Q: The target is NAD(P)H dehydrogenase from Bacillota.

Target sequence: MNNQILFINSSQHLNGNTVQMGMRLLKKYDYKTLSLINYKVGFLGQSDNNDELDKIFTEIKNCKVLIIGTPVYWHYMSGALKTFIDRSSESSLENHFKGKHLYFFLQGSAPTELSKESILYTMRKFTTQTEMIWEGAATNERELHLLKVKFEKNNRI

Starting minibinder: SNESFLIAYDRMVNEMYEKVKGIPDSEPGKQKSVIRKVLKKHRKDFVEMLRQFGVDTDKASDKEIDDHIEDQVEDLLDLVHLENANQ

Backbone model:
């Protein structure tokens, strides 16, 4: 039985580099993948009857460990991830994140230090404001390996 | 703590990268040999890593420790190839 691990893929690609990094991080584990591109999530203020954010929150409710991976698009996190974050802060929503252990990674062809810092700043603030437990982040393959070592220590089989 | 353990491991990984530099991916046996030497050089730190993972290192034989080293050599070889492909 897994530790109810959910991997959120925020890339446009269902089987691209972001997913491959998630697979390497979680090599020894059973986990569920949720690709944001498969869900209709409108911008804050633009959702309608076809919006599927609640389906995403149902999956988050069932996990104890959350991994979020993003490509770097235009020097920042993907629009899909940012939209999800924007929609997650609506004051009327139940806090589906509280107490979950978050591992984060970003990937791209040579992202700048400013891009990395900007993405990490937002993700750390999101973590704090949703009362998640920040376990760490990776911005390249070497750091992903270190994050994997930490993940495996924290989630011993 | 996670911090001291990860710092020691990160230093091993850094040394590995410096020593494997210049060996092409077409020669993985040479890359493994370098990686193995680095892990064996820092055997004490590696054994502590295994203990942090729940391995009973007080009872483990030298062969069992060496088998763990070899498993880690394979993981680190994969990392070297991934880093080289991203350049």
């Amino acid at each position: 039985m897994n530790n109810q691990i959910l991997f959120i893929n925020s890339s446009q690609h269902l089987n691209g580099n972001t997913v491959q990094m998630g697979m390497r991080l979680l090599k020894k584990y059973d986990y569920k993948t949720l690709s944001l591109i498969n869900y209709k999530v409108g911008f804050l203020g633009q959702s309608d009857n076809n919006d599927e954010l609640d389906k995403i929150f149902t999956e988050i409710k069932n996990c104890k460990v959350l991994i979020i991976g993003t490509p770097v698009y235009w020097h920042y996190m993907s629009g899909a991830l940012k939209t999800f974050i924007d929609r997650s802060s609506e004051s009327s929503l139940e806090n589906h994140f509280k107490g979950k252990h978050l591992y984060f990674f970003l990937q791209g062809s040579a992202p700048t230090e400013l891009s990395k810092e900007s993405i990490l700043y937002t993700m750390r603030k999101f973590t704090t404001q949703t009362e998640m437990i920040w376990e760490g982040a990776a911005t390249n393959e070497r750091e992903l390996h270190l994050l994997k070592v930490k993940f495996e220590k924290n989630n011993r089989i | 703590s996670n911090e001291s353990f990860l710092i020691a491991y990160d230093r091993m990984v850094n040394e590995m990268y410096e020593k494997v530099k210049g060996i092409p991916d077409s020669e993985p046996g040479k890359q493994k040999s370098v990686i193995r030497k680095v892990l064996k050089k820092h055997r004490k730190d590696f054994v502590e890593m295994l203990r942090q993972f729940g391995v009973d290192t007080d009872k483990a034989s030298d062969k069992e420790i060496d088998d763990h080293i070899e498993d880690q050599v394979e993981d680190l070889l994969d990392l070297v190839h991934l880093e080289n492909a991203n350049q």

All structures and binding outcomes here are computer predictions, not measurements.

What do the binder substitutions Val13→Asp and Asn86→Ile do together?

A: Predicted binding is greatly reduced, so the start remains the current lead. Val13, on helix 1, grazes the target's Arg142 and His145, and Asn86, on helix 4, grazes its Glu141. The variant cannot be placed reliably. A partly buried aspartate may be costly, but neither substitution is isolated.

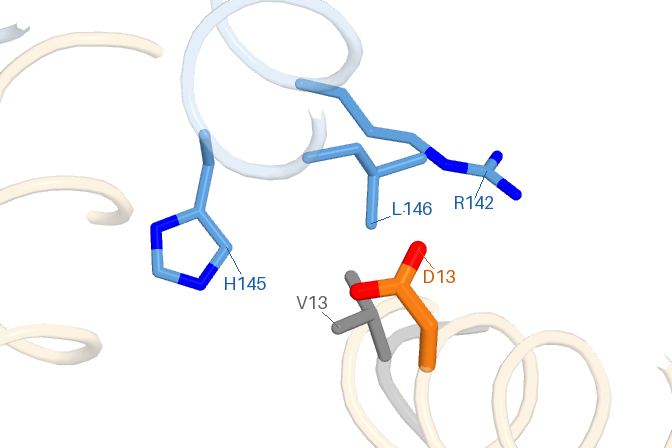
Val13→Asp, overlaid on the earlier pose, with the old side chain gray, the new one orange, and target Arg142, His145 and Leu146 blue. Only one of the repeated predictions is pictured each time, with dashes for its possible hydrogen bonds; the description keeps to bonds found in a majority of the models.

Q: What about Gln72→Tyr?

A: It is predicted to be very harmful. Gln72, on helix 4, only brushes target His145, and with tyrosine no dependable binding arrangement emerges. Perhaps the ring lacks room.

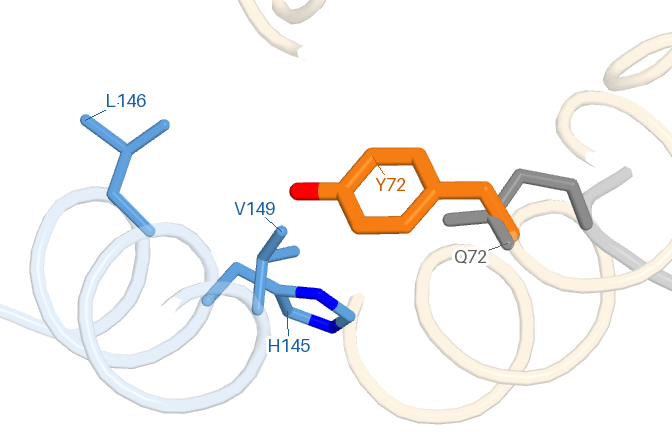
Gln72→Tyr beside target His145, Leu146 and Val149.

Q: And Phe53→Val, on helix 3?

A: This is a large predicted gain, and the design becomes the current lead. Phenylalanine lies against target Val149, Glu152 and Lys153, whereas valine keeps only the last two. The binder's Met49 now reaches Val149, and its Gln52 switches from packing against Lys153 to hydrogen bonding with it. The smaller side chain probably lets its neighbors settle better.

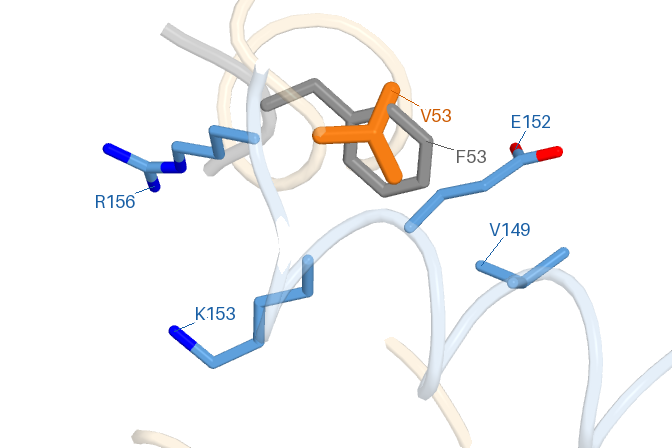
Phe53→Val with target Val149, Glu152, Lys153 and Arg156.

Q: How does Asn86→Gln fare?

A: Predicted binding is unchanged, and Asn86 stays. Despite its extra length, glutamine still only skims target Glu141.

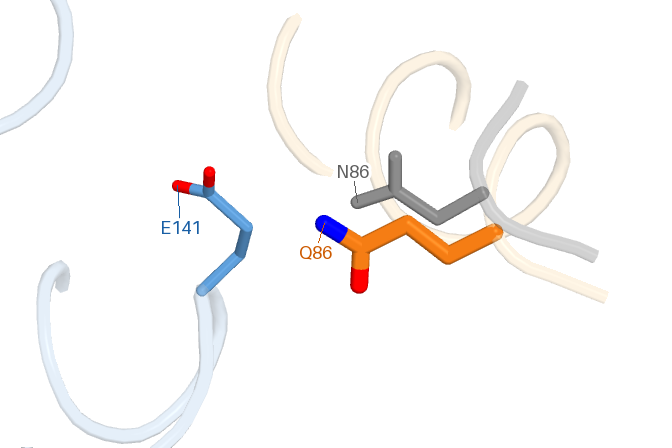
Asn86→Gln near target Glu141.

Q: What happens with Asp10→Ala plus Asp75→Glu?

A: The pair is predicted to improve binding, and both are carried forward. On helix 1, alanine rests on target Leu146 as aspartate does, without putting a charge against that hydrophobic residue. On helix 4, Asp75 forms salt bridges with target Lys27 and Lys148; the longer glutamate gives up Lys27, keeps Lys148 and reaches target His145. Binder Val13 also settles against target Arg142. Either substitution could supply the benefit.

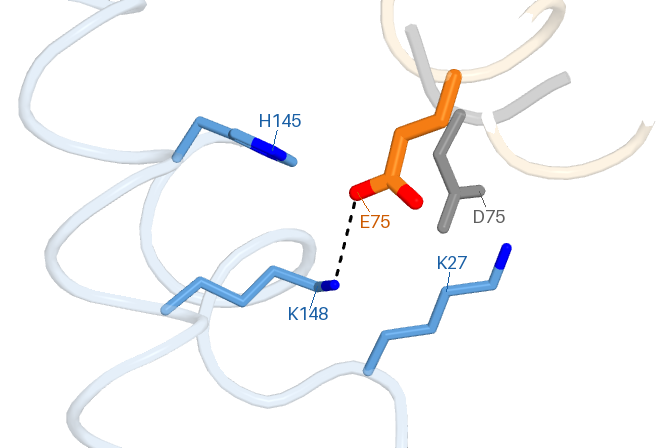
Asp75→Glu with target Lys27, His145 and Lys148.

Q: And Val53→Leu with Leu82→Glu?

A: Together they are predicted to impair binding and are dropped. Leu53 adds target Val149 to valine's contacts, echoing phenylalanine. On helix 4, Glu82 preserves leucine's packing against target Arg24 and Glu141 and forms a salt bridge to the arginine, but sits near Glu141's negative charge. Crowding, repulsion or both may be responsible.

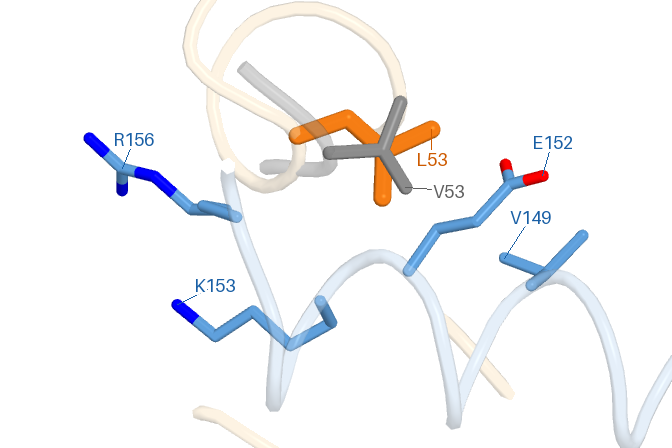
Val53→Leu among target Val149, Glu152, Lys153 and Arg156.

Q: What do Met49→Leu and Gln52→Leu do on helix 3?

A: They bring a large predicted loss. Position 49 still touches target Val149, and position 52 retains its backbone hydrogen bond to target Arg156. However, Leu52 can only lean on target Lys153, where glutamine hydrogen bonds. Elsewhere, binder Asn2 gains contact with Lys153, but binder Glu3 loses a salt bridge to target Lys150 and binder Leu6 leaves Val149. The missing polar bonds may matter, though the two substitutions cannot be separated.

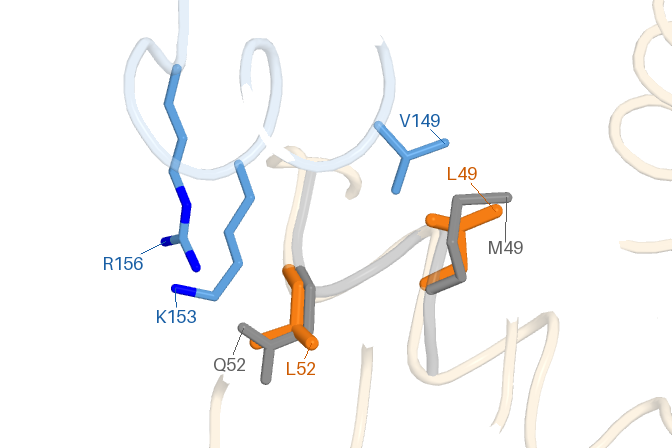
Met49→Leu and Gln52→Leu with target Val149, Lys153 and Arg156.

Q: What about Asp78→Glu?

A: It is predicted to be harmless but is not kept. Neither acid at this helix 4 position holds a lasting contact with the target.

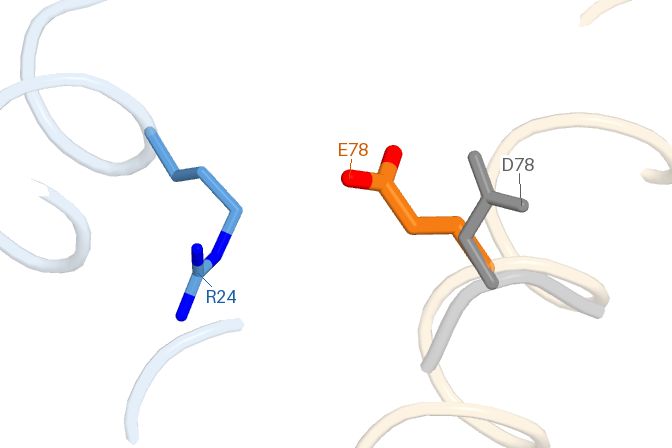
Asp78→Glu with target Arg24.

Q: And Tyr17→Met, on helix 1?

A: Predicted binding is improved, making this design the current lead. Both side chains lie against target Arg142, and binder Asn2 gains contact with target Lys153. Flexible methionine may follow the arginine's hydrocarbon stem better, but the contacts do not clearly explain the gain.

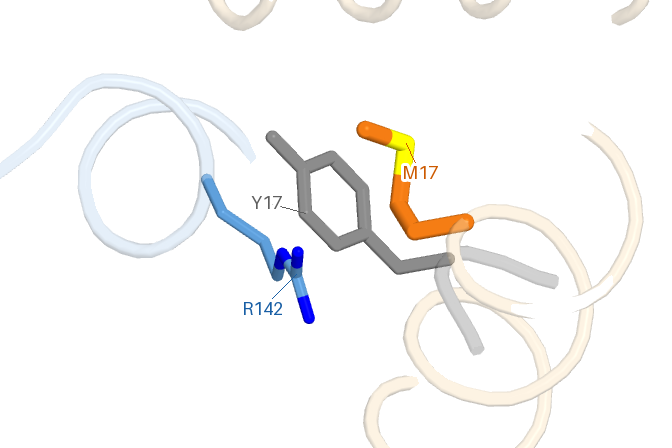
Tyr17→Met beside target Arg142.

Q: How does Asn86→Tyr compare?

A: There is no appreciable predicted change, so Asn86 remains. The ring turns a glancing touch on target Glu141 into fuller packing, which apparently adds little.

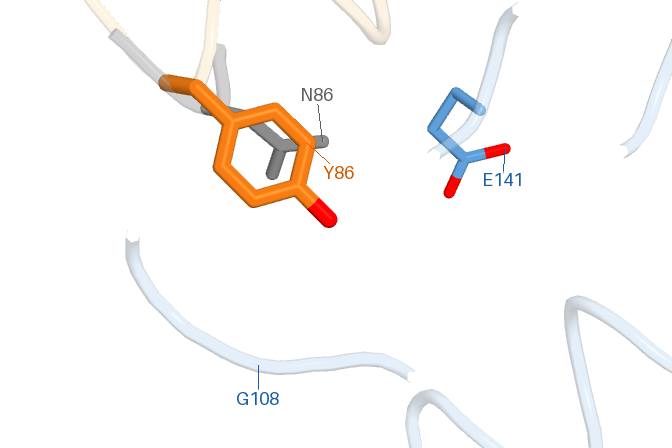
Asn86→Tyr with target Gly108 and Glu141.

Q: What does Glu83→Asp do on helix 4?

A: It is predicted to be neutral, and Glu83 stays. Glutamate packs against target Arg142 and forms a salt bridge with it, while the shorter aspartate has no steady partner. Binder Met17 also loses Arg142, and binder Asn2 loses target Lys153. These contacts seem dispensable in this setting.

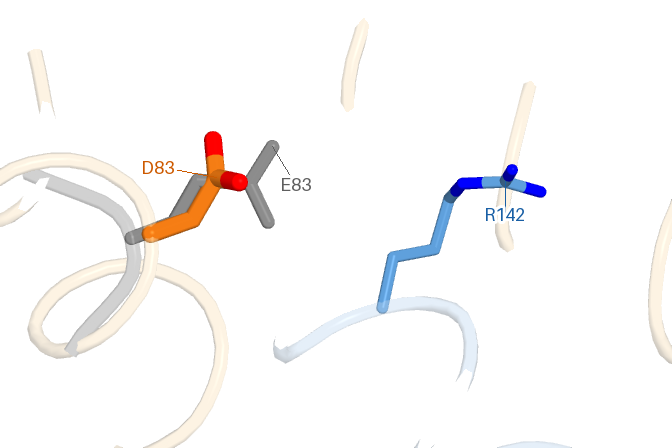
Glu83→Asp near target Arg142.

Q: And Asn14→Glu combined with Glu75→Arg?

A: That design is predicted to diminish binding sharply. In the current lead, Asn14 on helix 1 hydrogen bonds to target Arg142, and Glu75 meets target His145 and pairs with Lys148. The variant has no trustworthy docked position. Arginine facing lysine suggests repulsion, although Glu14 may contribute too.

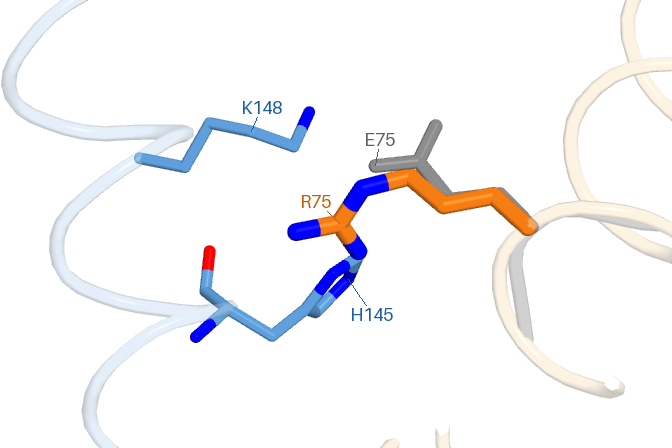
Glu75→Arg, overlaid on the earlier pose, with target His145 and Lys148.

Q: What about Asn2→Asp with Val53→Ile?

A: Predicted binding is essentially unchanged, and neither is adopted. In the binder's opening loop, Asp2 has a lighter touch on target Lys153 than asparagine does. Isoleucine, beta-branched like valine, keeps the same packing against target Glu152 and Lys153, which may explain why it is tolerated.

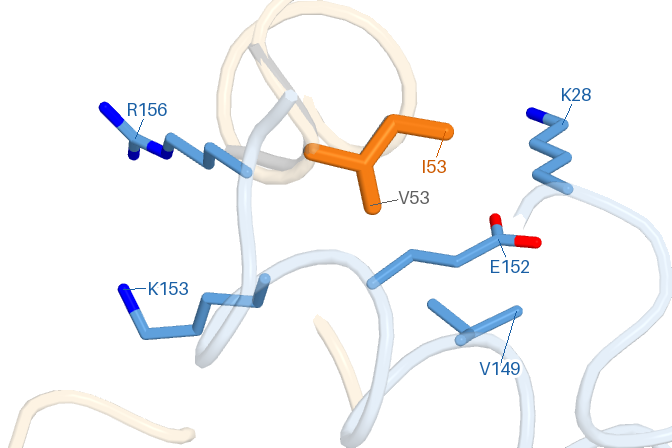
Val53→Ile with target Lys28, Val149, Glu152, Lys153 and Arg156.

Q: How do Leu6→Asp and Tyr9→Ile fare on helix 1?

A: They are predicted to impair binding severely. Leu6 covers target Val149 and Lys150; aspartate trades that for a salt bridge to target Lys153. Tyr9 hydrogen bonds to target His145 and spans His145, Leu146 and Val149, while isoleucine reaches only Val149. Binder Val13 picks up Leu146, but binder Asn2 loses its packing on Lys153 and Gln52 its hydrogen bond there. One new salt bridge probably cannot replace so much hydrophobic contact, though each substitution's share is unknown.

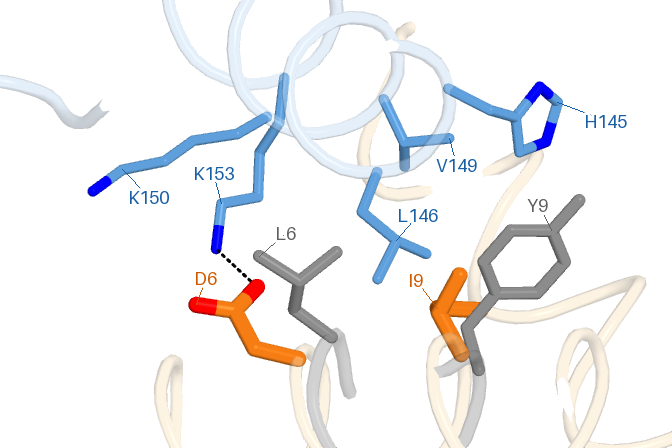
Leu6→Asp and Tyr9→Ile with target His145, Leu146, Val149, Lys150 and Lys153.

Q: And Val53→Tyr?

A: The predicted loss is large. Tyrosine keeps target Glu152 and adds a hydrogen bond to it, but swaps target Lys153 for Val149. Binder Leu6 and Met49 both lose Val149, while binder Val13 gains target Leu146. As with phenylalanine, the ring seems to intrude on space that its neighbors use better.

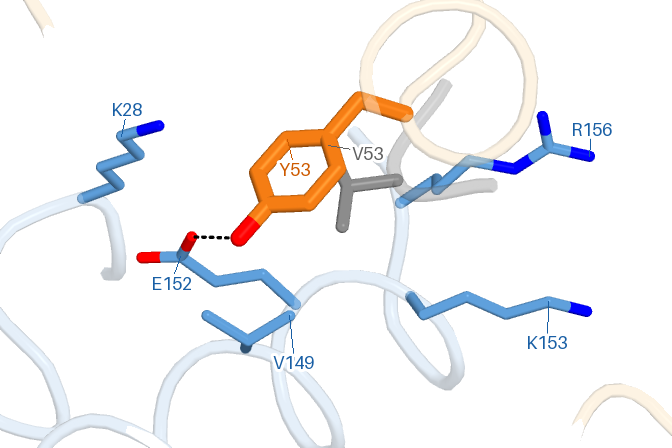
Val53→Tyr with target Lys28, Val149, Glu152, Lys153 and Arg156.

Q: What does Gln52→Asp do?

A: Predicted binding is reduced. The backbone hydrogen bond to target Arg156 survives and binder Val13 gains target Leu146, but the hydrogen bond to target Lys153 gives way to simple packing. Although its charge complements lysine, aspartate may be too short to make that bond.

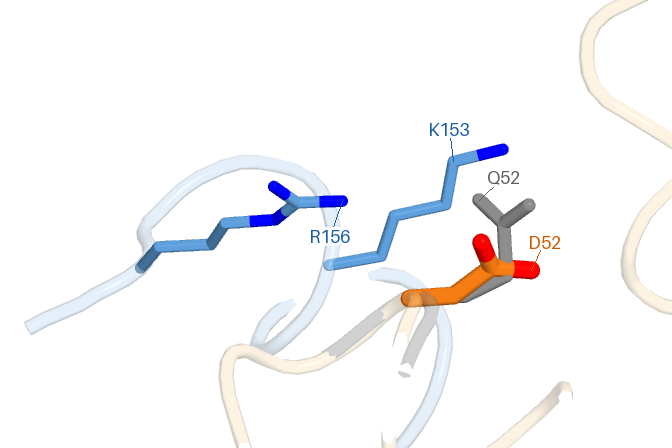
Gln52→Asp beside target Lys153 and Arg156.

Q: And Pro28→Ser?

A: It is predicted to make no real difference, and Pro28 stays. Neither residue at this helix 2 position engages the target.

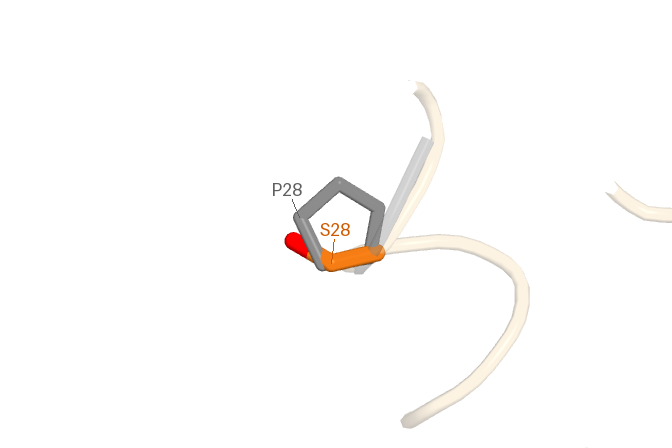
Pro28→Ser, with no target residue near enough to draw.

Q: Which design is best overall?

A: The one carrying Asp10→Ala, Tyr17→Met, Phe53→Val and Asp75→Glu. Its predicted binding is greatly improved over the start, and its interface is modelled with confidence.

Final sequence: SNESFLIAYARMVNEMMEKVKGIPDSEPGKQKSVIRKVLKKHRKDFVEMLRQVGVDTDKASDKEIDDHIEDQVEELLDLVHLENANQ

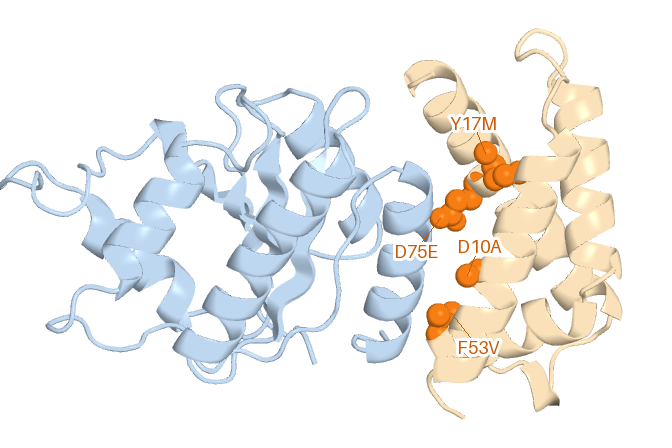
The final complex, with the target pale blue, the binder pale orange and side chains that differ from the start as orange spheres.

Q: What does this target want from a binder?

A: The predictions favor hydrophobic cover along the target helix bearing His145, Leu146 and Val149. Binder Phe5, Leu6, Tyr9, Ala10, Met49, Leu76 and Leu79 provide it, with Tyr9 also hydrogen bonding to His145. At binder position 53 they favor a compact, beta-branched residue: designs with phenylalanine, tyrosine or leucine there reach Val149 and fare worse, though leucine appears only alongside another substitution.

Around that core, they favor glutamine at 52 to bond with target Lys153, and methionine over tyrosine at 17 against target Arg142. Paired substitutions give less certain support to glutamate at 75 facing target Lys148, asparagine at 14 and leucine at 82. Binder positions 28, 78, 83 and 86 are indifferent to the substitutions tried.

The predictions argue against aromatic rings at 53, tyrosine at 72 and aspartate at 52. More tentatively, they disfavor acids at 6 or 13, losing the tyrosine at 9, and a positive charge at 75.